Interviewer: The target is the CULT domain of zebrafish cereblon: CTSLCCKQCQDTEITSKNEIFSLSLYGPMAAYVNPHGYVHETLTVYKASNLNLIGRPSTLHSWFPGYAWTIAQCRTCSSHMGWKFSAVKKDLSPPRFWGLTRSALLPTI

The starting design is a 65-residue minibinder: MMEFHFFVPERSTAEEVRERFRRAPGVELRSLEPLEDAQGRPYWHIIFVAPAGSEAARRILRQFR

Predicted complex (target, then binder):
């Protein structure tokens, strides 16, 4: 089974291990610390599903230069799942991807 | 190895984070660079690298919860 599901719902499929890719030198998972000091171990994937986007994309303090982030929540239970990252420049590849919080996914990876 | 990315709005905060880990065993400062958002507002990006699961990595994570 390659599915990665919402930890709170356990049955809502968010993404797949086949979607995992690396933007960082040392792999697809890295720790990101926001300006308030909160740590998010974040997995990058090409595609995700069953997520609601909250608000408009913002570039403020983006972890990925050239990408705007939009909060993503589980469609079923509204738990925080991570962010959609959308390129603000046309030449970036991938043009969009998802950063999913490790602690919000099952099975643990 | 694992990357630890800090994003802070002020240079002085970035310098404090850098100094906190300057002599920490197993922690390597990889970069400290200024960035700008789409509105031209500055922020700072620090990358540390340490072996995954190591005492060094645990020390970094323990500083932030």

What does the site look like?

Designer: The target offers strand residues Met29 through Val33, Gly37, Val39 and Glu41, loop residues Ser24, Tyr26, Pro35, Trp63 and Pro65, and Arg102 on a helix. Every structure and effect on binding here comes from computation, not experiment. The starting design, which has no reliable pose, is the incumbent until something beats it.

Interviewer: Can I order the binder with His5 to Leu, Pro9 to Lys and Tyr43 to Phe without worrying about losing binding?

Designer: No, predicted binding drops. These edits sit in the binder's first strand, a loop and its third strand. Neither version docks convincingly, so contacts cannot explain the difference.

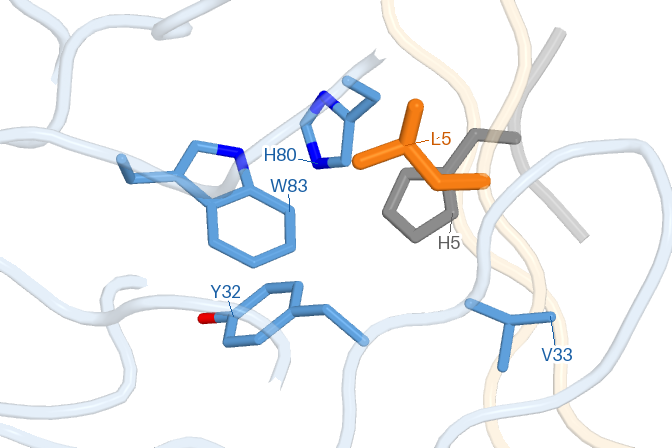
His5 to Leu, with the old binder overlaid on the new pose, shows the old side chain in gray, the new in orange, and target Tyr32, Val33, His80 and Trp83 in blue. Only one of the repeated predictions is pictured each time, with dashes for its possible hydrogen bonds; only those that persist from model to model count as bonds in the text.

Interviewer: Say what Glu3 to Tyr, Phe6 to Met and Phe7 to Tyr do to the interaction.

Designer: They are predicted to tighten it, making this the incumbent. A credible pose appears, with binder Tyr3 in the first strand pairing backbone to backbone with target Ala31, and Met6 grazing target Val33. In the following loop, Tyr7 rests against target Trp63 and hydrogen bonds to its backbone. Phenylalanine lacks the hydroxyl for that bond, a plausible contribution, though no edit is tested alone.

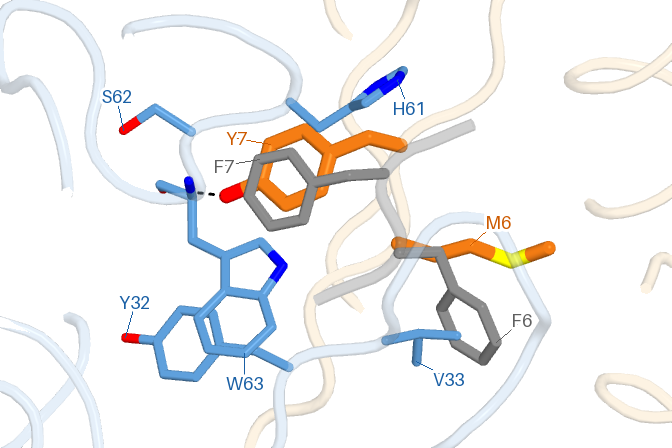
Phe7 to Tyr and Phe6 to Met appear with target Tyr32, Val33 and Trp63.

Interviewer: Is it correct to say that the variant with His45 to Arg and Arg65 to Gln outperforms the incumbent?

Designer: Correct, by a large predicted margin, and both edits carry forward. On the binder's third strand, Arg45 reaches target Pro65, where the shorter histidine had no stable contact. At the binder's tip, Arg65 lay against target His36, whereas Gln65 only brushes His36 and Gly37. Binder His5 also gains a hydrogen bond to the target's Ala31 backbone, so some benefit may come from a better seated strand.

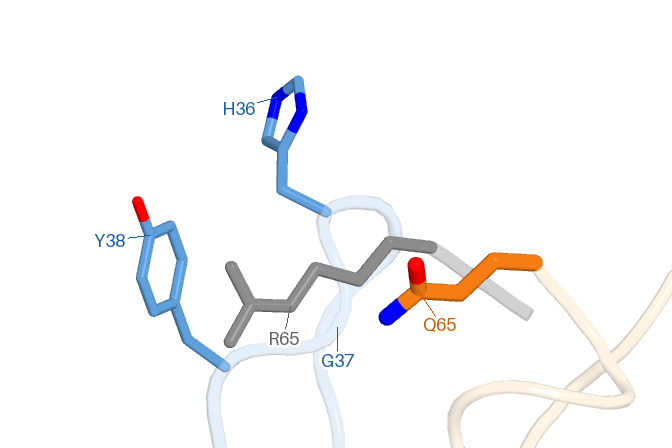
Arg65 to Gln is shown with target His36, Gly37 and Tyr38.

Interviewer: Can I safely order His5 to Glu, Met6 to Val and Ser31 to Asn?

Designer: No, expected binding falls sharply, and the pose becomes uncertain. In the incumbent, binder His5 lies against target Tyr26 and Tyr32 while its backbone pairs with target Ala31 and Val33. Binder Met6 and Ser31 make only glancing contacts. A carboxylate may be costly beside those aromatic rings, but the other edits could share the blame.

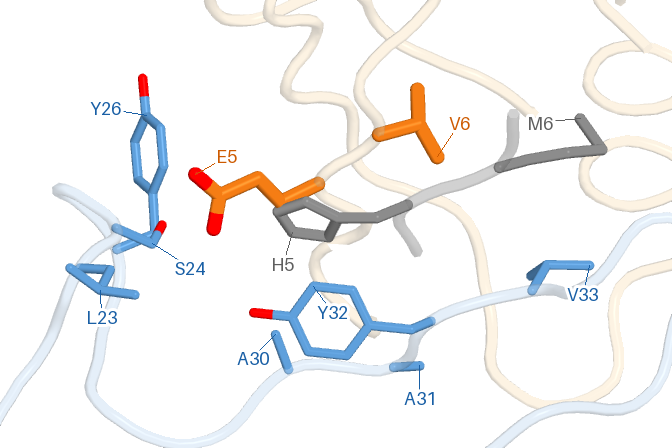
His5 to Glu and Met6 to Val appear with target Tyr26, Ala31, Tyr32 and Val33.

Interviewer: What do Met2 to Leu, Met6 to Phe and Gln65 to Arg do to the interaction?

Designer: They loosen it greatly in the model. Binder Met2 spans target Ala30, Ala31 and Glu41, while the shorter, branched leucine keeps only Glu41. Binder Arg45 also leaves target Pro65. Phe6 sits more fully on target Val33, and Arg65 hydrogen bonds to the target's His36 backbone, but these gains apparently fail to compensate.

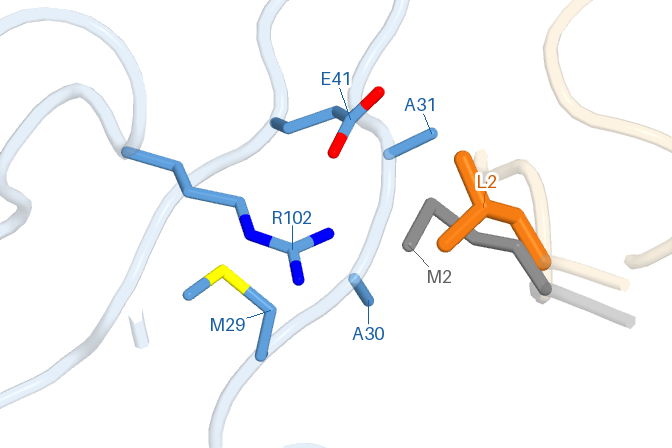
Met2 to Leu is shown with target Ala30, Ala31 and Glu41.

Interviewer: Does the variant with Phe4 to Tyr, His5 to Asp and Leu61 to Phe outperform the incumbent?

Designer: No, it is predicted to underperform badly, with no dependable pose. Binder Phe4 had covered target Ala31 and Val39, and Leu61, on the second helix, had met target Val33. An added hydroxyl and a bulkier ring may fit that nonpolar patch poorly, while aspartate again brings negative charge to binder position 5.

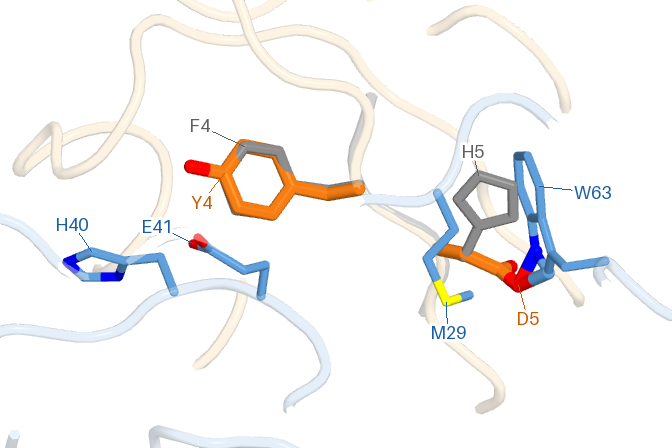
His5 to Asp and Phe4 to Tyr appear with target Met29, His40, Glu41 and Trp63, the old binder overlaid on the new pose.

Interviewer: Can I order Phe4 to Val, His5 to Met and Leu35 to Ala without losing binding?

Designer: No, a large loss is predicted, and the binder no longer docks reliably. Valine offers less surface than Phe4 did to target Ala31 and Val39, and methionine lacks the flat, polar ring of His5. Binder Leu35 only skimmed target Pro65, so I suspect the first-strand edits more.

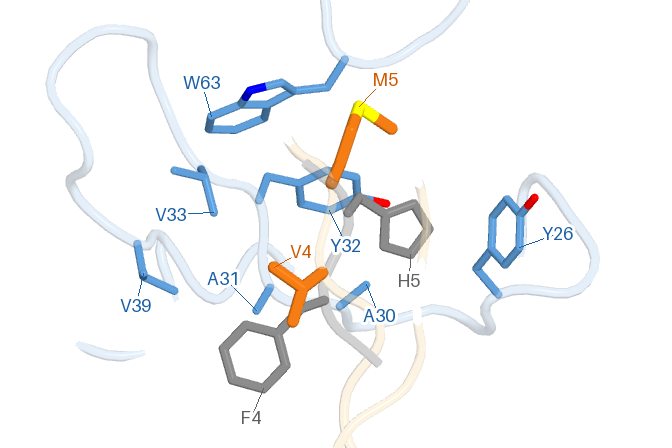
His5 to Met and Phe4 to Val are shown with target Tyr26, Ala31, Tyr32 and Val39.

Interviewer: Say what Tyr3 to Trp and Ala52 to Asn do.

Designer: They loosen the modelled interaction considerably. Binder Trp3 preserves tyrosine's contacts with target Tyr26 and Ala31, while Asn52 loses a faint loop contact with target Glu41. Elsewhere, binder Met2 leaves target Glu41, Phe4 leaves target Val39, and His5 loses its side-chain bond to target Ala31. New contacts form farther along the binder, so the larger ring may be tilting the strand unfavorably.

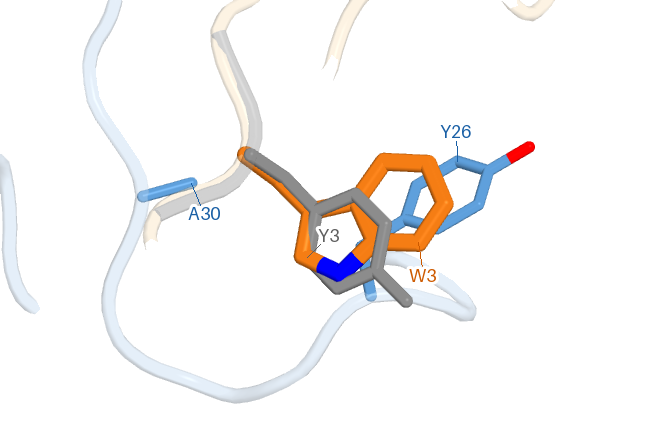
Tyr3 to Trp appears with target Tyr26 and Ala30.

Interviewer: Is it correct that Tyr3 to Glu, Tyr7 to Val and Pro9 to Leu beat the incumbent?

Designer: Incorrect; predicted performance is on par, and the incumbent stays. Binder Glu3 hydrogen bonds to target Ser24. Val7 gives up tyrosine's bond to target Trp63 but pairs with the target's Val33 backbone, and Leu9 reaches target Pro35 and His61. Losses at binder Phe4, His5 and Ile47 seem to offset these gains.

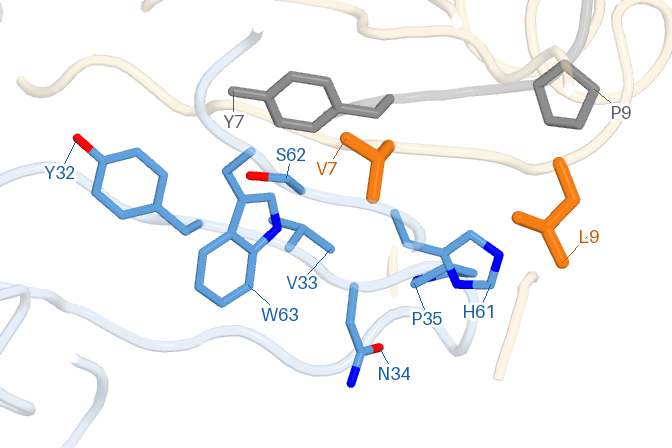
Tyr7 to Val and Pro9 to Leu are shown with target Val33, Pro35, His61 and Trp63.

Interviewer: Could I order Met2 to Lys, Met6 to Ile and Gln65 to Tyr without worry?

Designer: No, computed binding drops steeply, leaving no trustworthy pose. Lysine puts a charge where binder Met2 covered target Ala30, Ala31 and Glu41, and the other edits add branching or bulk at light contacts. Without a pose, the cause stays unresolved.

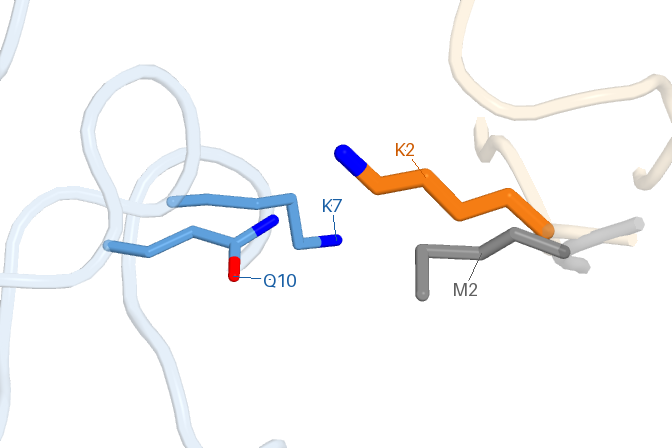
Met2 to Lys appears with target Lys7 and Gln10, the old binder overlaid on the new pose.

Interviewer: What happens to the interaction with His5 to Ile, Ser31 to Ile and Ile47 to Gln?

Designer: It is predicted to loosen severely, and the placement becomes unreliable. All three original binder residues touched target Tyr26, Ser31 only faintly. Changing them together may dismantle the surface that the binder's sheet offers that ring.

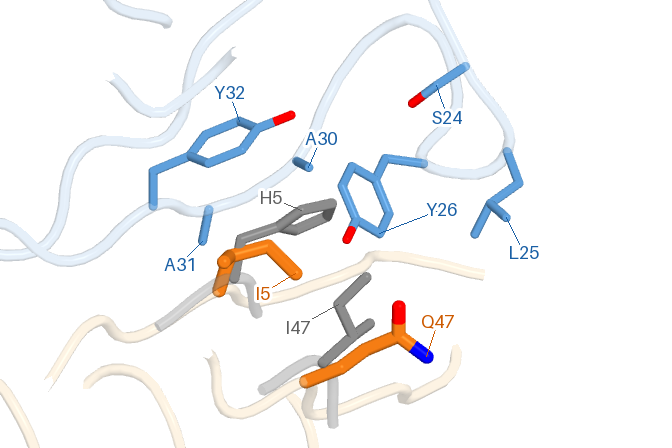
His5 to Ile and Ile47 to Gln are shown with target Tyr26, Ala31 and Tyr32.

Interviewer: Does the variant with Val8 to Pro, Pro51 to Glu and Leu61 to Ile outperform the incumbent?

Designer: Yes, it is predicted to, and it becomes the incumbent. Binder Ile61 keeps leucine's contact with target Val33 and adds Gly37, suggesting that its branching suits this surface, although Arg45 loses target Pro65. Binder loop positions 8 and 51 have no lasting target contact before or after, so any contribution from them is probably indirect.

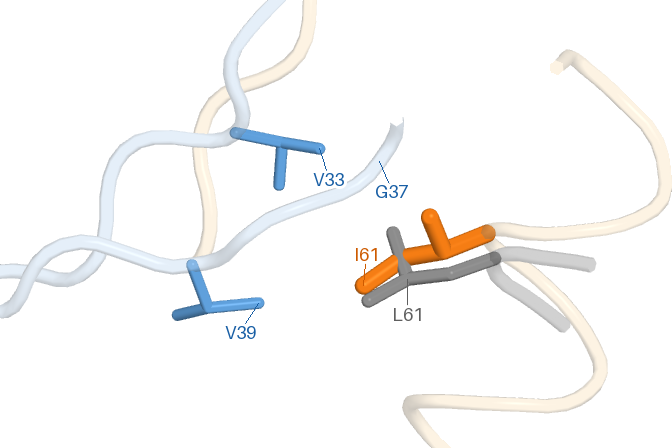
Leu61 to Ile appears with target Val33, Gly37 and Val39.

Interviewer: Can I order His5 to Val, Tyr7 to Val and Gln63 to Arg and keep binding?

Designer: No, binding is expected to drop. The pose shifts, and binder Val5 touches target Val33 without histidine's backbone pairing to Ala31 and Val33. Val7 loses tyrosine's hold on target Trp63, while binder position 63 stays out of contact. Losing both the pairing and the loop contact is the likely cost.

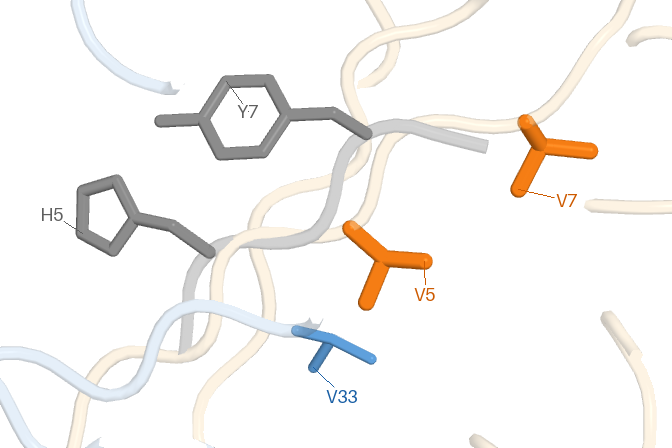
His5 to Val and Tyr7 to Val are shown with target Val33, the old binder overlaid on the new pose.

Interviewer: Say what Met2 to Lys, Ala52 to Tyr and Gln65 to Met do.

Designer: Nothing notable; the predicted interaction holds, and the incumbent stays. Binder Lys2 trades methionine's packing for a salt bridge with target Glu41, but sits near the positive target Arg102, which may cancel the benefit. Tyr52 leans on target Glu41 and Met65 on target Pro35. Lysine is therefore tolerable at position 2 in this company.

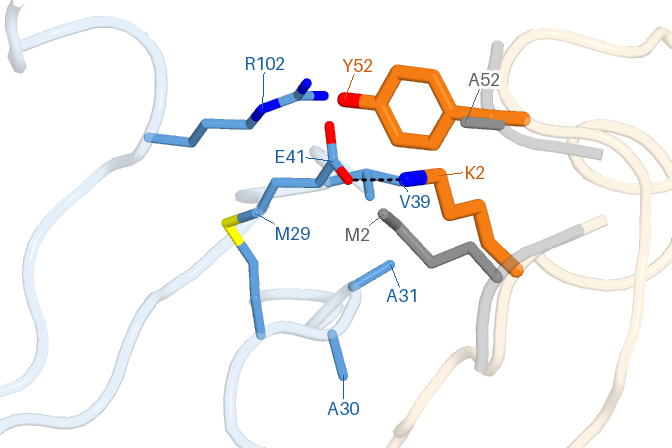
Met2 to Lys and Ala52 to Tyr appear with target Ala30, Ala31, Glu41 and Arg102.

Interviewer: Is it correct that Tyr3 to Arg, His5 to Leu and Ile47 to Asp outperform the incumbent?

Designer: Incorrect; the variant underperforms in the prediction. Binder Arg3 and Leu5 preserve the backbone pairing, and Arg3 adds a bond to the target's Leu25 backbone, so the contacts do not readily explain the loss. One possibility is that charged Asp47 is a poorer neighbor than isoleucine for the target's Tyr26 ring.

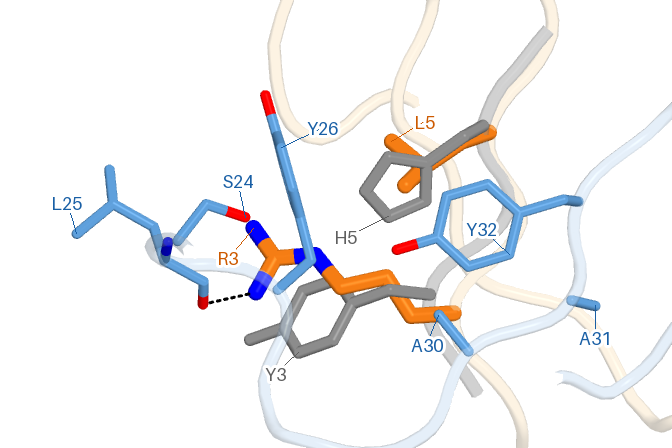
His5 to Leu and Tyr3 to Arg are shown with target Leu25, Tyr26, Ala31 and Tyr32.

Interviewer: Can I order Met2 to Trp, His5 to Leu and Ile47 to Phe without risking binding?

Designer: No, predicted binding falls a long way. The binder's strand slips, so Trp2 replaces Tyr3 as backbone partner of target Ala31, and Leu5 touches target Val33 without pairing. Binder Phe47 still meets target Tyr26, now alongside Trp2. These larger rings may be hard to accommodate together.

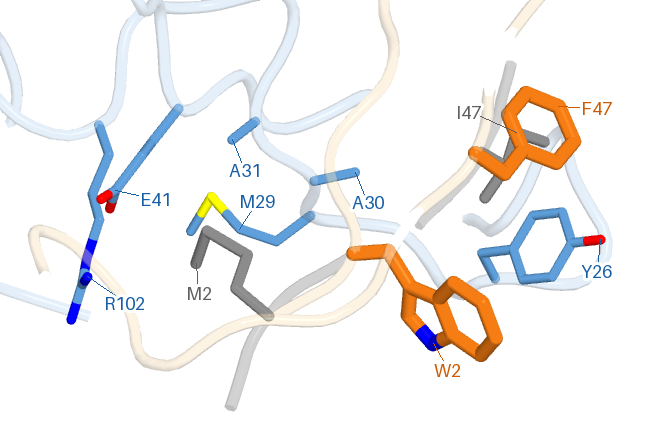
Met2 to Trp and Ile47 to Phe appear with target Tyr26, Ala31 and Glu41.

Interviewer: What do Met2 to Leu, His5 to Leu and Ser31 to Asp do to the interaction?

Designer: It holds about level in the model, so the incumbent stays. The strand slips again: binder Leu2 pairs with target Ala31, Leu5 loses histidine's pairing, and Met1 takes over the contacts of Met2. Asp31, like serine, merely grazes target Tyr26. Slippage alone therefore seems insufficient to explain the previous step.

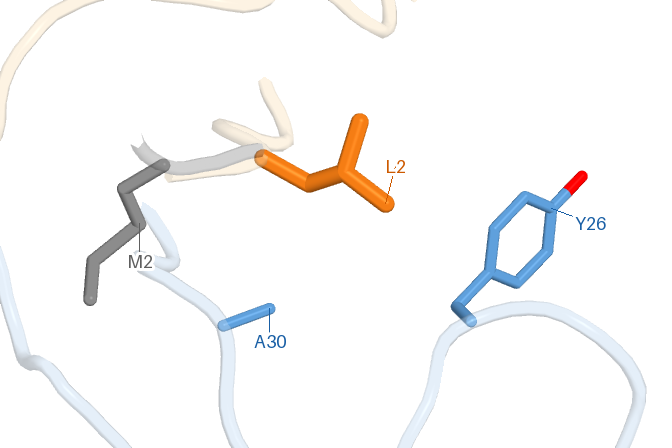
Met2 to Leu is shown with target Tyr26 and Ala30, the old binder overlaid on the new pose.

Interviewer: Which design comes out best?

Designer: The one carrying Glu3 to Tyr, Phe6 to Met, Phe7 to Tyr, Val8 to Pro, His45 to Arg, Pro51 to Glu, Leu61 to Ile and Arg65 to Gln. Its modelled interface is confident, and its predicted binding far exceeds the start's.

Its sequence is: MMYFHMYPPERSTAEEVRERFRRAPGVELRSLEPLEDAQGRPYWRIIFVAEAGSEAARRIIRQFQ

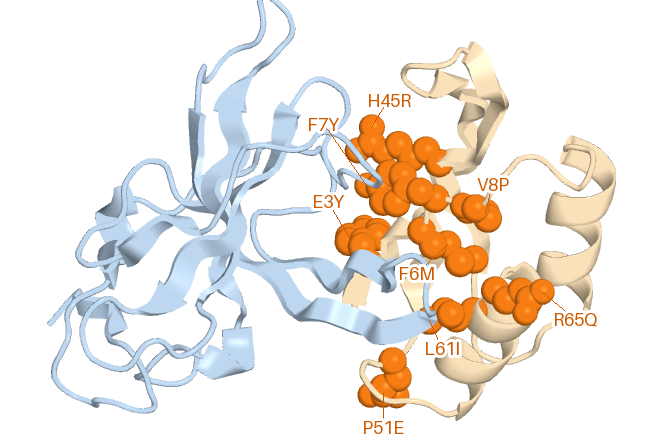
The whole complex shows the target in pale blue and the binder in pale orange, with side chains that differ from the start as orange spheres.

Interviewer: What does this target want from a binder?

Designer: The predictions favor a strand that pairs with the target's Ala31 and Val33 backbone through binder positions 3 and 5. Along it, they favor flexible Met2 over target Ala30, Ala31 and Glu41, aromatic Tyr3 against target Tyr26, nonpolar Phe4 over target Ala31 and Val39, His5 beside target Tyr32, and unbranched Met6 on target Val33. Around that strand, binder Tyr7 offers a ring and hydroxyl to target Trp63, while hydrophobic Ile47 meets target Tyr26 and Ile61 meets target Val33 and Gly37.

They argue against tryptophan at binder positions 2 or 3, and against replacing Phe4, Ile47 or His5, especially with an acid at position 5. Only one variant lacking His5 holds level, with leucine in a shifted pose. Because edits come in groups, these preferences are inferences, and extra contacts alone do not ensure better predicted binding.